User: What surface of the target does this binder cover, and where does the design begin? The target is a nucleotidyltransferase domain-containing protein from bacteria, and the binder is a nanobody.
Target sequence: MYNLVGNGYAKSRGPSGMYQHARNVLAQISESLREEFPAEIVTIRAFGSRVRGDHSGGSDFDVLVVVRKRMIPLEERIIDRFVEYEMSSGISFEPVIKSSESFEQEKRHGTLFYENVMNEGIPV
Starting binder sequence: EVQLVESGGGLVQAGGSLRLFCAASGFELKNFPIAWLRQAPGKRREWVALILSRGRTTYADSVKDRFTISRDNAKNTVSLQMNSLKPEDTAIYFCARANGVSNRLWGQGTQVTVSS

Predicted complex (target, then binder):
């Protein structure tokens, strides 16, 4: 059945196909960042509604990037990398950059953010 | 207040040129990737050109070799030189700042109309 599933009738490129495409692009971003900043990148995880499958088709792809220490030059280069891939792929990413110390505080306090990222998120 | 203001739009004949400007107040453009995007009536907003915080540039295929994005840090502006304009370049053009906190900052846009 041609694209008749749901509103607007999905094809093989529906939500699950979009998710896999976004996963592939995110894997490329992760590889690129770890190659350039091997001493600084601690963790990269996708999370949020896109990972849970309860998002709208236009939602950003939420991405946690934990770095050893936040520094403006490093953050600029990380953001540049996500924007570059967004331009080439059409996938909208929303990076959230945290230091190891800040993320450890999230863990210590048991914040909802920490629980969502660790329980629902996937490593990239 | 933090703002981006686009200017330089107008009516131009096909084959002509225009230069758009994006002026920032309240922050320094050099610290952010800056993009030009455009939206034609009834169409989705699309990427046109990007200048990264370190100065590297990237363009959409449809404008490559015709458009040039550049940054003037002393004036805190980004410009888009548009040459060999075509009717399909007709759109509202926006400049945008990306940053590490979820929000993109947009200007109001400037209309470019290319007549045949």
């Amino acid at each position: 059945m041609y694209n008749l599933v749901g509103n607007g009738y999905a094809k093989s490129r529906g939500p699950s196909g979009m998710y896999q495409h976004a996963r592939n692009v995110l894997a490329q971003i992760s590889e690129s960042l770890r190659e350039e900043f091997p001493a600084e990148i601690v963790t990269i995880r996708a999370f949020g509604s896109r990972v849970r499958g309860d998002h709208s088709g236009g939602s950003d792809f939420d991405v946690l990037v934990v770095v050893r220490k936040r520094m403006i030059p490093l953050e600029e280069r990380i953001i540049d990398r996500f924007v570059e891939y967004e331009m080439s792929s059409g996938i909208s990413f929303e990076p959230v950059i945290k230091s190891s110390e800040s993320f450890e505080q999230e863990k210590r306090h048991g914040t909802l953010f920490y629980e969502n990222v660790m329980n629902e998120g996937i490593p990239v | 207040e933090v703002q981006l203001v686009e200017s330089g739009g107008g009516l131009v004949q096909a084959g002509g040129s225009l230069r758009l400007f994006c002026a920032a107040s309240g922050f320094e453009l050099k610290n952010f990737p800056i993009a030009w995007l455009r939206q034609a009536p009834g169409k989705r907003r699309e990427w046109v050109a990007l200048i990264l915080s370190r100065g590297r540039t990237t363009y959409a295929d449809s404008v490559k070799d015709r458009f040039t994005i550049s940054r003037d840090n002393a004036k805190n502006t980004v410009s888009l030189q548009m040459n060999s304009l075509k009717p399909e370049d007709t759109a509202i053009y926006f400049c945008a700042r990306a940053n590490g906190v979820s929000n993109r900052l947009w200007g109001q846009g400037t209309q470019v109309t290319v007549s045949s």

Reply: The modelled site combines one face of a helix with neighbouring strands. On the target's helix, Ile79, Val83 and Met87 offer greasy patches among the acids Glu76, Asp80, Glu84 and Glu86, with Arg77 and Arg81 close by. The strands add Asp60, Asp62 and the stretch from Ser92 to Pro95. It is therefore a largely acidic surface with an oily seam. The starting binder has no placement the model trusts, so its contacts can't be described. Everything here, structures and outcomes alike, is computed; no assay stands behind it. Residues are numbered sequentially along each chain.

User: The first round's mutation is Tyr59→Phe, in the binder's CDR2. Will it let the binder engage the target more strongly?

Reply: No, about as strongly, by prediction, so the starting design stays the reference. Tyr59 has no reliable contacts to compare, and neither does Phe59. The change removes a hydroxyl and keeps the ring, but without a trusted pose the contacts can't explain the result.

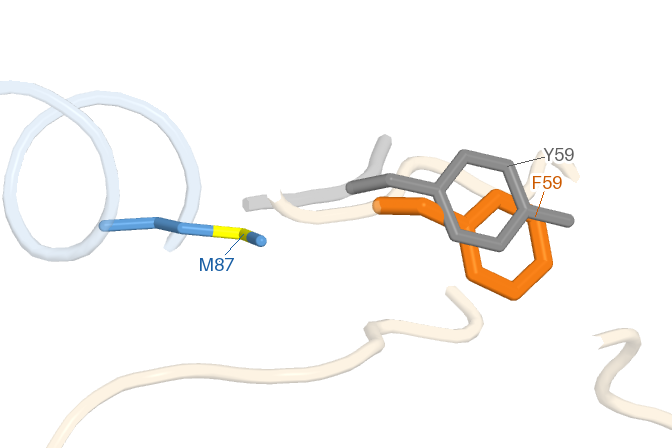
Tyr59→Phe on the binder, with the old side chain in gray, the new one in orange and the target's Met87 in blue. Each close-up shows one of several predicted models, with close polar atoms joined by dashes; the text goes by what most predictions agree on, which may be fewer bonds.

User: Next is Asn99→Arg in CDR3, again with no known contacts for the old residue. Does it undermine what the reference already does well?

Reply: No, it builds on it, and by a large predicted margin. Asn99→Arg is carried forward as the new reference. The model now settles on a pose, in which Arg99 forms a salt bridge with the target's Glu94 and its side chain hydrogen-bonds to the backbone of Pro95. A positive charge meeting an acidic surface probably helps.

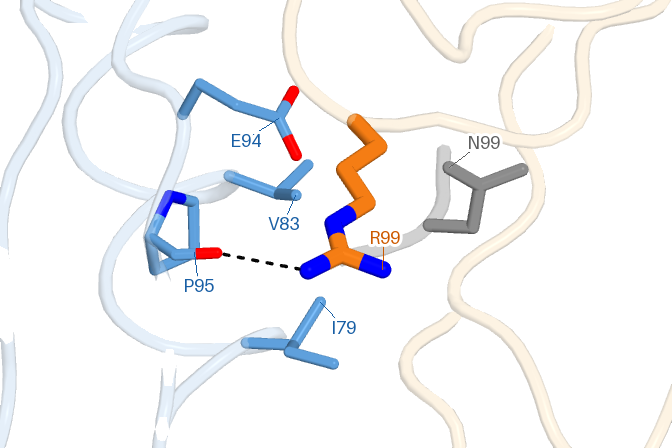
Asn99→Arg beside the target's Ile79, Val83, Glu94 and Pro95.

User: Val101→Ala is also in CDR3. The valine's backbone hydrogen-bonds to the target's Asp60 and Ser92. Should the mutation go into the affinity-maturation round?

Reply: Optional; predicted binding seems unaffected, and the reference stands. Ala101 keeps the backbone bond to Asp60 but loses the one to Ser92. Both side chains are small and nonpolar, which may be why so little changes.

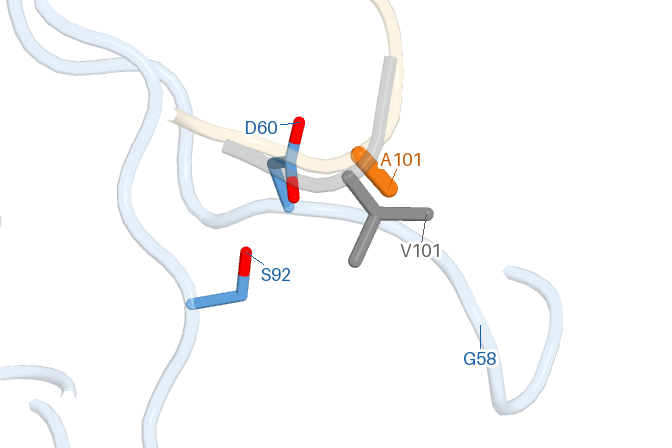
Val101→Ala near the target's Gly58, Asp60 and Ser92.

User: This round makes three mutations together: Asn31→Asp in CDR1, with Leu52→Met and Ser53→Gln in CDR2. Asn31 only grazes the target's Glu76, Leu52 rests on Asp80 and Glu84, and Ser53 hydrogen-bonds to Asp80 through both backbone and side chain. How does the set change affinity?

Reply: It probably lowers it a great deal, so the reference is kept. The model loses its trusted pose, leaving no new contacts to read. Asp31 would put a negative charge near Glu76, a plausible handicap, but the three mutations can't be separated.

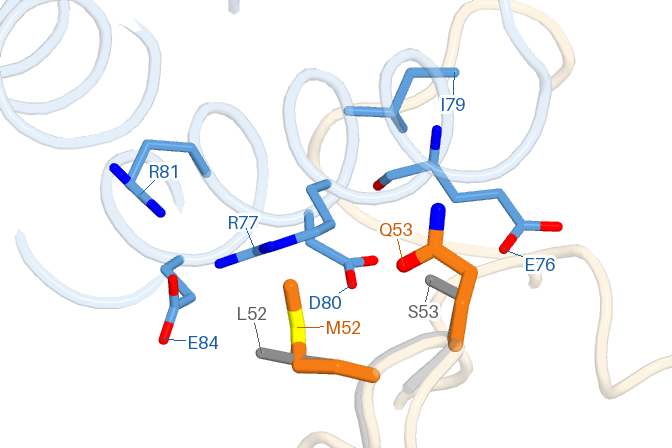
Leu52→Met and Ser53→Gln, with the target's Glu76, Arg77, Ile79, Asp80, Arg81 and Glu84.

User: Ala98→Ile enlarges a CDR3 residue that sits against the target's Val83. Does the variant weaken or strengthen the association?

Reply: Neither, according to the prediction; the reference is unchanged. Ile98 still rests on Val83. Nearby, Arg99 gives up Glu94 and Pro95, pairs with Glu75 instead and comes close to Arg70, while Val101 swaps its backbone bond to Asp60 for side-chain contact. These gains and losses may roughly cancel.

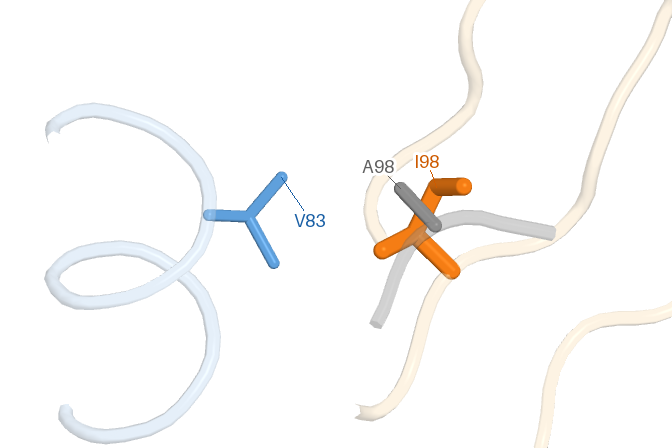
Ala98→Ile against the target's Val83.

User: Another CDR2 set: Ser53→Leu, Arg56→Tyr and Thr58→Ile. Ser53 has its two bonds to Asp80, Arg56 pairs with Glu84 despite sitting near Arg81, and Thr58 lies on Met87. Will the set let the binder engage the target more strongly?

Reply: No, less strongly, the model predicts, and the reference stays. Leu53 covers Glu76, Ile79 and Asp80 but keeps only the backbone bond to Asp80. Tyr56 holds no steady contact, and Ile58 reaches Glu84 as well as Met87. Trp47, Leu50 and Ala98 lose contacts too. Losing the salt bridge to Glu84 may contribute, though no single mutation can be blamed.

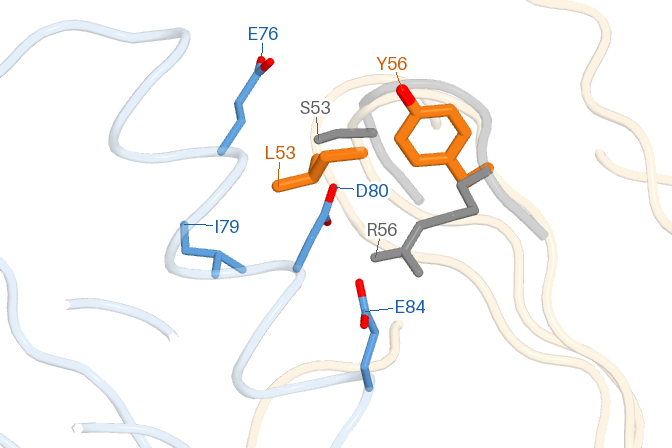
Ser53→Leu and Arg56→Tyr around the target's Glu76, Ile79, Asp80 and Glu84.

User: Ser53→Thr alone is a gentler change to the residue bonded twice to Asp80. Does it undermine what the reference does well?

Reply: Yes, it is predicted to undermine it, so serine remains in the reference. Thr53 keeps both bonds to Asp80 and adds contact with Glu76, while Leu50 loses its contact with Glu84. The contacts don't clearly account for the drop; the extra methyl group may simply be unwelcome here.

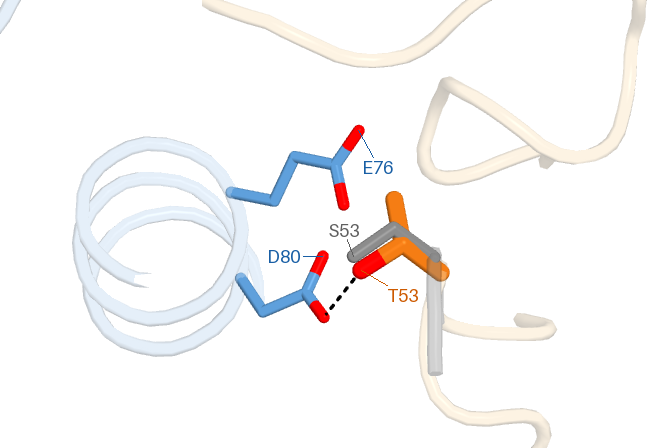
Ser53→Thr next to the target's Glu76 and Asp80.

User: Leu52→Tyr replaces the CDR2 leucine resting on Asp80 and Glu84. Should it go into the affinity-maturation round?

Reply: No; it seems to undermine binding badly, by prediction, and the reference is untouched. The trusted pose disappears, so Tyr52 has no contacts to describe. A larger, aromatic side chain may not fit where leucine does.

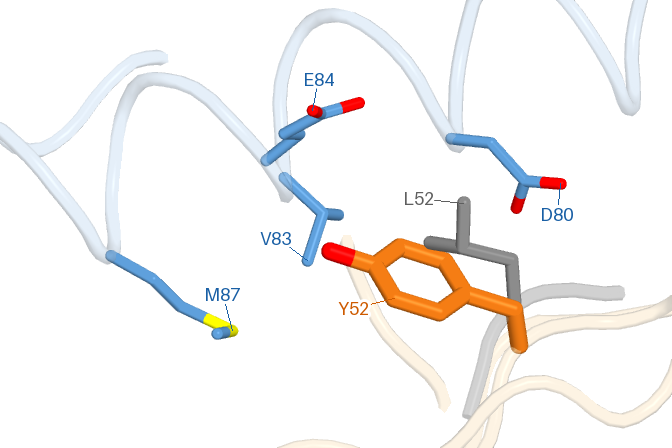
Leu52→Tyr with the target's Asp80, Val83, Glu84 and Met87.

User: Asn31→Arg returns to the CDR1 position that only brushes Glu76. How does it change affinity?

Reply: It probably raises it, and Asn31→Arg joins Asn99→Arg in the new reference. Arg31 lies against Glu76 and forms a salt bridge with it. Arg54's backbone also bonds to Asp80, and Val101 touches Asp60, while Leu50 loses Glu84. Opposite charges meeting at Glu76 are the likeliest reason.

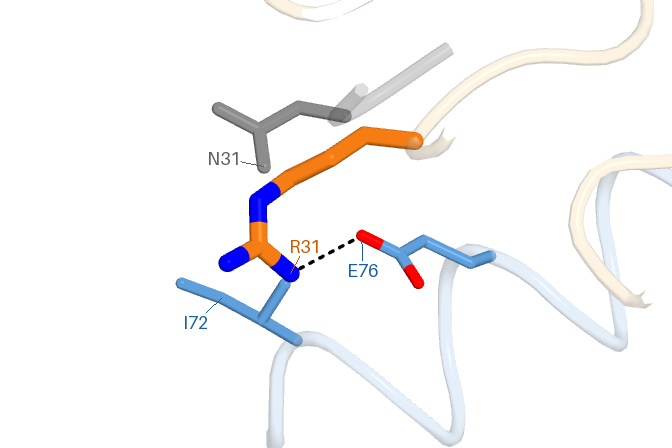
Asn31→Arg facing the target's Ile72 and Glu76.

User: Gly100→Leu adds a bulky side chain in CDR3, where glycine lightly touches Asp60, Glu86, Ser92, Phe93 and Glu94. Does it weaken or strengthen the association?

Reply: It weakens it severely in the prediction, so glycine stays in the reference. Leu100 gains contact with Val83, but Arg99 loses its bond to Pro95, and the backbone bonds from Arg54 to Asp80 and Val101 to Asp60 go as well. The added bulk probably disturbs a closely fitted loop.

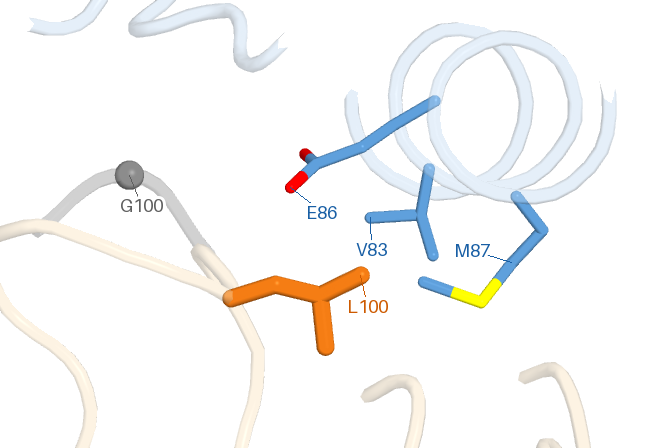
Gly100→Leu near the target's Val83, Glu86 and Met87.

User: Ser102→Arg is in CDR3 as well. Serine's backbone bonds to Asp60 and its side chain to Glu94. Will the mutation let the binder engage the target more strongly?

Reply: Yes, more strongly, as modelled, and the reference now includes Ser102→Arg. Arg102 keeps the backbone bond to Asp60, adds a salt bridge with Asp62 and lies along Glu94. Gly100 gains a backbone bond with Phe93, though Arg54 loses its bond to Asp80 and Val101 its contact with Asp60. A positive charge among three acids is a sensible explanation.

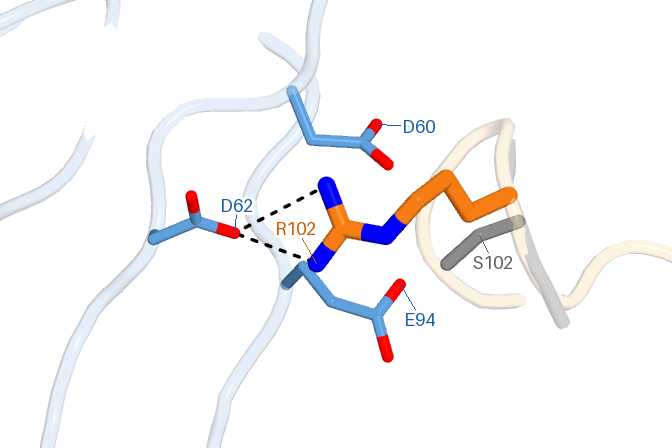
Ser102→Arg among the target's Asp60, Asp62 and Glu94.

User: Asn103→Lys comes next door, where asparagine touches and hydrogen-bonds to Glu94. Does it undermine the reference's strengths?

Reply: No, it keeps pace in the prediction, and the reference doesn't change. Lys103 replaces the hydrogen bond with a salt bridge to the same Glu94. Arg102 already lies against that acid, so a second positive charge may add little.

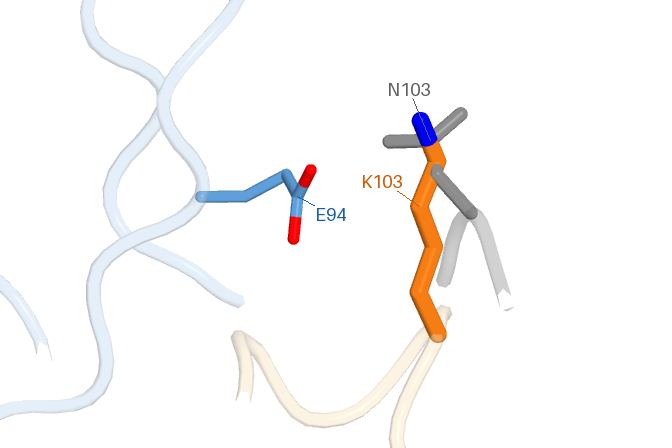
Asn103→Lys beside the target's Glu94.

User: Three mutations arrive together: Arg56→Lys in CDR2, with Ala98→Ile and Val101→Ala in CDR3. Arg56 pairs with Glu84 near Arg81, Ala98 touches Val83, and Val101's backbone bonds to Asp60. Should they go into the affinity-maturation round?

Reply: Yes; together they seem to boost predicted binding, and all three enter the reference. Lys56 keeps the salt bridge to Glu84 and Ile98 stays on Val83. Ala101 touches Asp60 and Ser92, and its backbone bonds to Phe93 and Glu94. Arg99 loses Glu94 and Pro95, however. Ala98→Ile and Val101→Ala each made little difference alone in earlier references, and Arg56→Lys has no solo trial, so the credit belongs to the set.

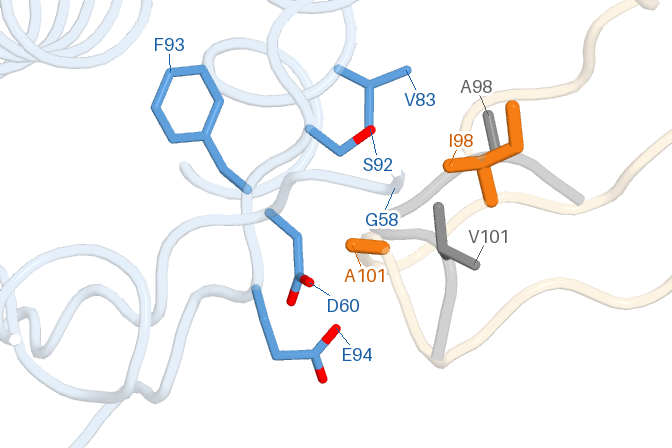
Val101→Ala and Ala98→Ile around the target's Gly58, Asp60, Val83, Ser92, Phe93 and Glu94.

User: Arg99→Met revisits position 99, where arginine now only skims Ile79 and Pro95. How does it change affinity?

Reply: It probably leaves it unchanged, so the reference keeps arginine. Met99 makes the same light contacts. With no salt bridge left at this position, the charge may matter less than it once did.

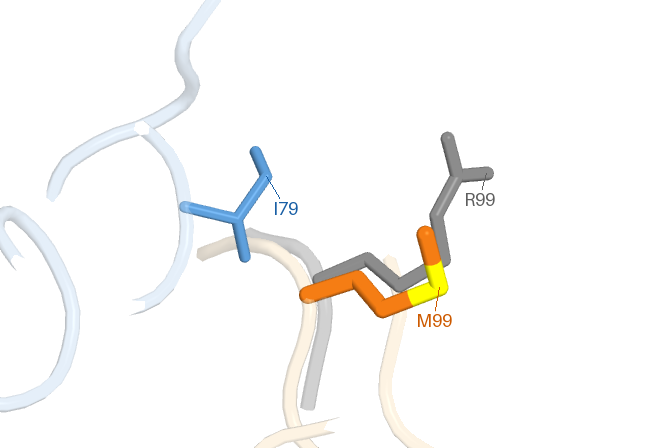
Arg99→Met near the target's Ile79.

User: Ala101→Ser adds a hydroxyl where alanine touches Asp60 and Ser92 and its backbone bonds to Phe93 and Glu94. Does the variant weaken or strengthen the association?

Reply: It does neither, on the model's estimate, and the reference stays. Ser101 retains those contacts and adds side-chain hydrogen bonds to Asp60 and the backbone of Phe93. The extra bonds bring no predicted gain, perhaps because polar groups give up water to form them.

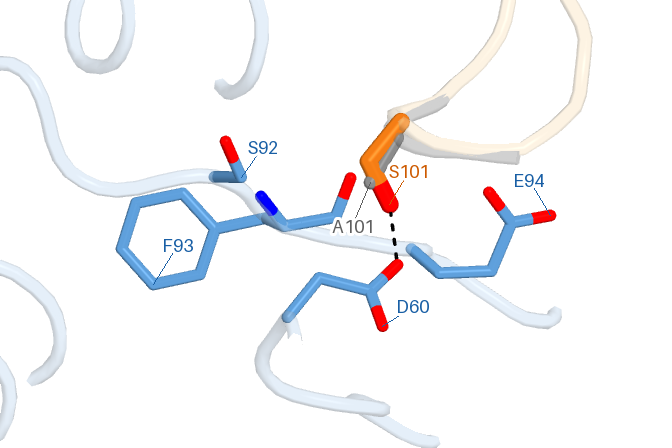
Ala101→Ser with the target's Asp60, Ser92, Phe93 and Glu94.

User: Arg54→Glu reverses a charge in CDR2. Arginine pairs with Glu76, bonds to the backbone of Pro73 and lies on Arg77 despite their like charges. Will glutamate let the binder engage the target more strongly?

Reply: No, about as strongly, the prediction says, and the reference is kept. Glu54 forms salt bridges with Arg77 and Arg81, and its backbone bonds to Asp80, but it sits near the acids Asp80 and Glu84. With both charges close by on the target, either sign seems to find partners and pay a price.

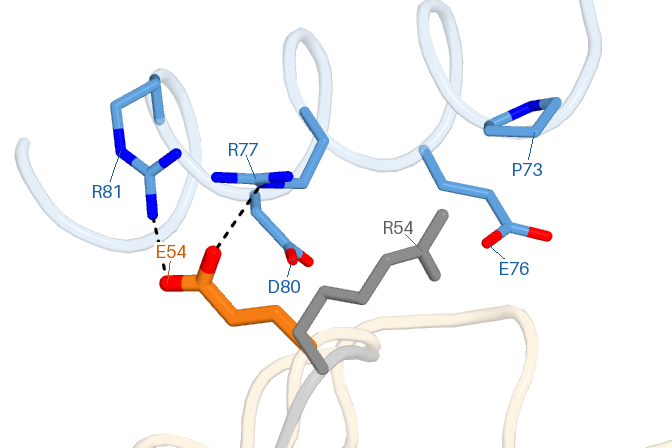
Arg54→Glu among the target's Pro73, Glu76, Arg77, Asp80 and Arg81.

User: Ser53→Lys puts a positive charge where serine bonds twice to Asp80. Does it undermine what the reference does well?

Reply: Yes, it undermines it heavily, by prediction, so serine stays. Lys53 forms a salt bridge with Glu76 but loses both bonds to Asp80. Arg31 loses Glu76 altogether, and Pro33 loses Ile79. The lysine probably competes with Arg31 for one acid, gaining little and disrupting its surroundings.

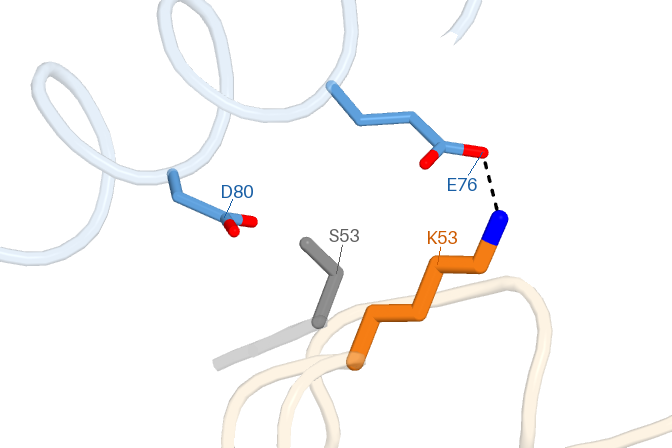
Ser53→Lys by the target's Glu76 and Asp80.

User: Asn103→His tries the edge of CDR3 again, where asparagine now barely reaches Glu94. Should it go into the affinity-maturation round?

Reply: Optional; predicted binding seems unaffected, and the reference holds. His103 gains a hydrogen bond to Glu94, an acid already engaged by Arg102 and by Ala101's backbone. Another polar contact there may be redundant.

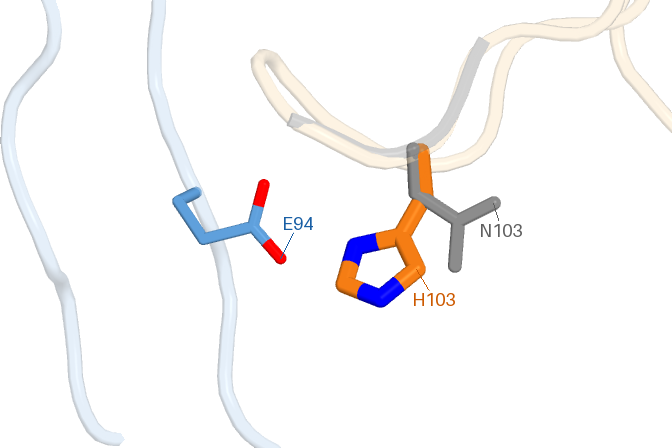
Asn103→His beside the target's Glu94.

User: Arg99→Gly removes the side chain that skims Ile79 and Pro95. How does that change affinity?

Reply: It probably lowers it, so arginine remains. Gly99 still grazes Ile79 but not Pro95, and Arg54's backbone gains a bond to Asp80. Such small differences hardly explain the loss; glycine's added flexibility may loosen the loop.

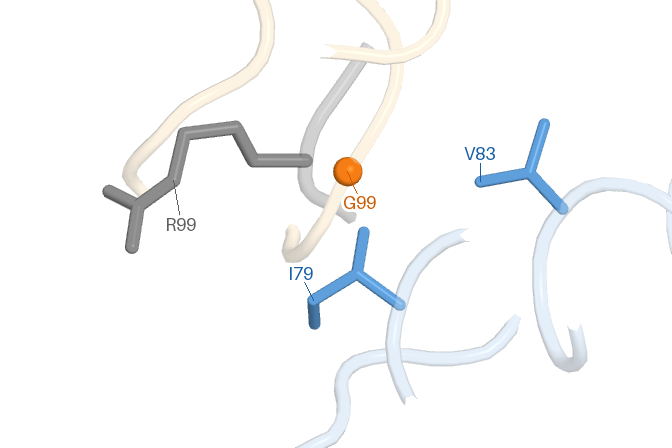
Arg99→Gly near the target's Ile79 and Val83.

User: Which design is the overall best, then?

Reply: The reference carrying Asn31→Arg, Arg56→Lys, Ala98→Ile, Asn99→Arg, Val101→Ala and Ser102→Arg. It is predicted to bind far better than the start, with a pose the model trusts.
Final binder sequence: EVQLVESGGGLVQAGGSLRLFCAASGFELKRFPIAWLRQAPGKRREWVALILSRGKTTYADSVKDRFTISRDNAKNTVSLQMNSLKPEDTAIYFCARIRGARNRLWGQGTQVTVSS

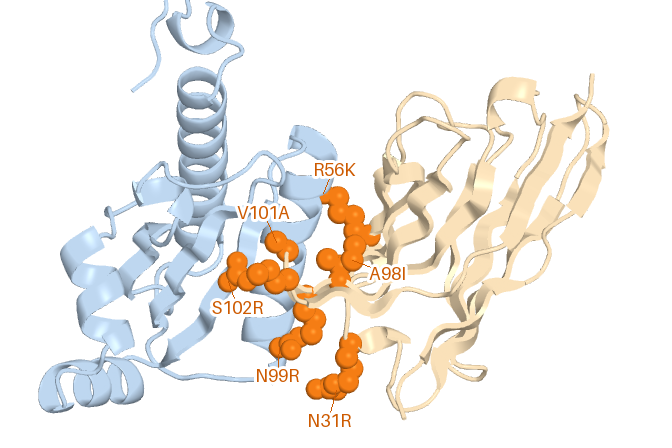
The whole final complex, with the target in pale blue, the binder in pale orange and the side chains that differ from the start as orange spheres.

User: What does this target want from a binder?

Reply: The predictions favor positive charge placed opposite particular acids: arginine at 31 for Glu76 and at 102 for Asp60 and Asp62. At 56, lysine or arginine can pair with Glu84; tyrosine appears only in a losing set. Arg104 also pairs with Glu86, though no mutation tests it.

The oily seam calls for nonpolar side chains. Pro33, Trp47 and Leu50 cover it in the final model, untested. Leu52 looks worth keeping: tyrosine is much worse alone, and methionine appears only in a failed set. Ile98 suits Val83, but its own benefit is unproven.

Keep serine at 53, since threonine and lysine both lose alone, and glycine at 100, where leucine does badly. Position 101 accepts small residues. Position 99 gains greatly from arginine at first and later tolerates methionine, but not glycine. Positions 54 and 103 are forgiving. Above all, avoid bulk in tight places and a new charge that competes for an acid already paired.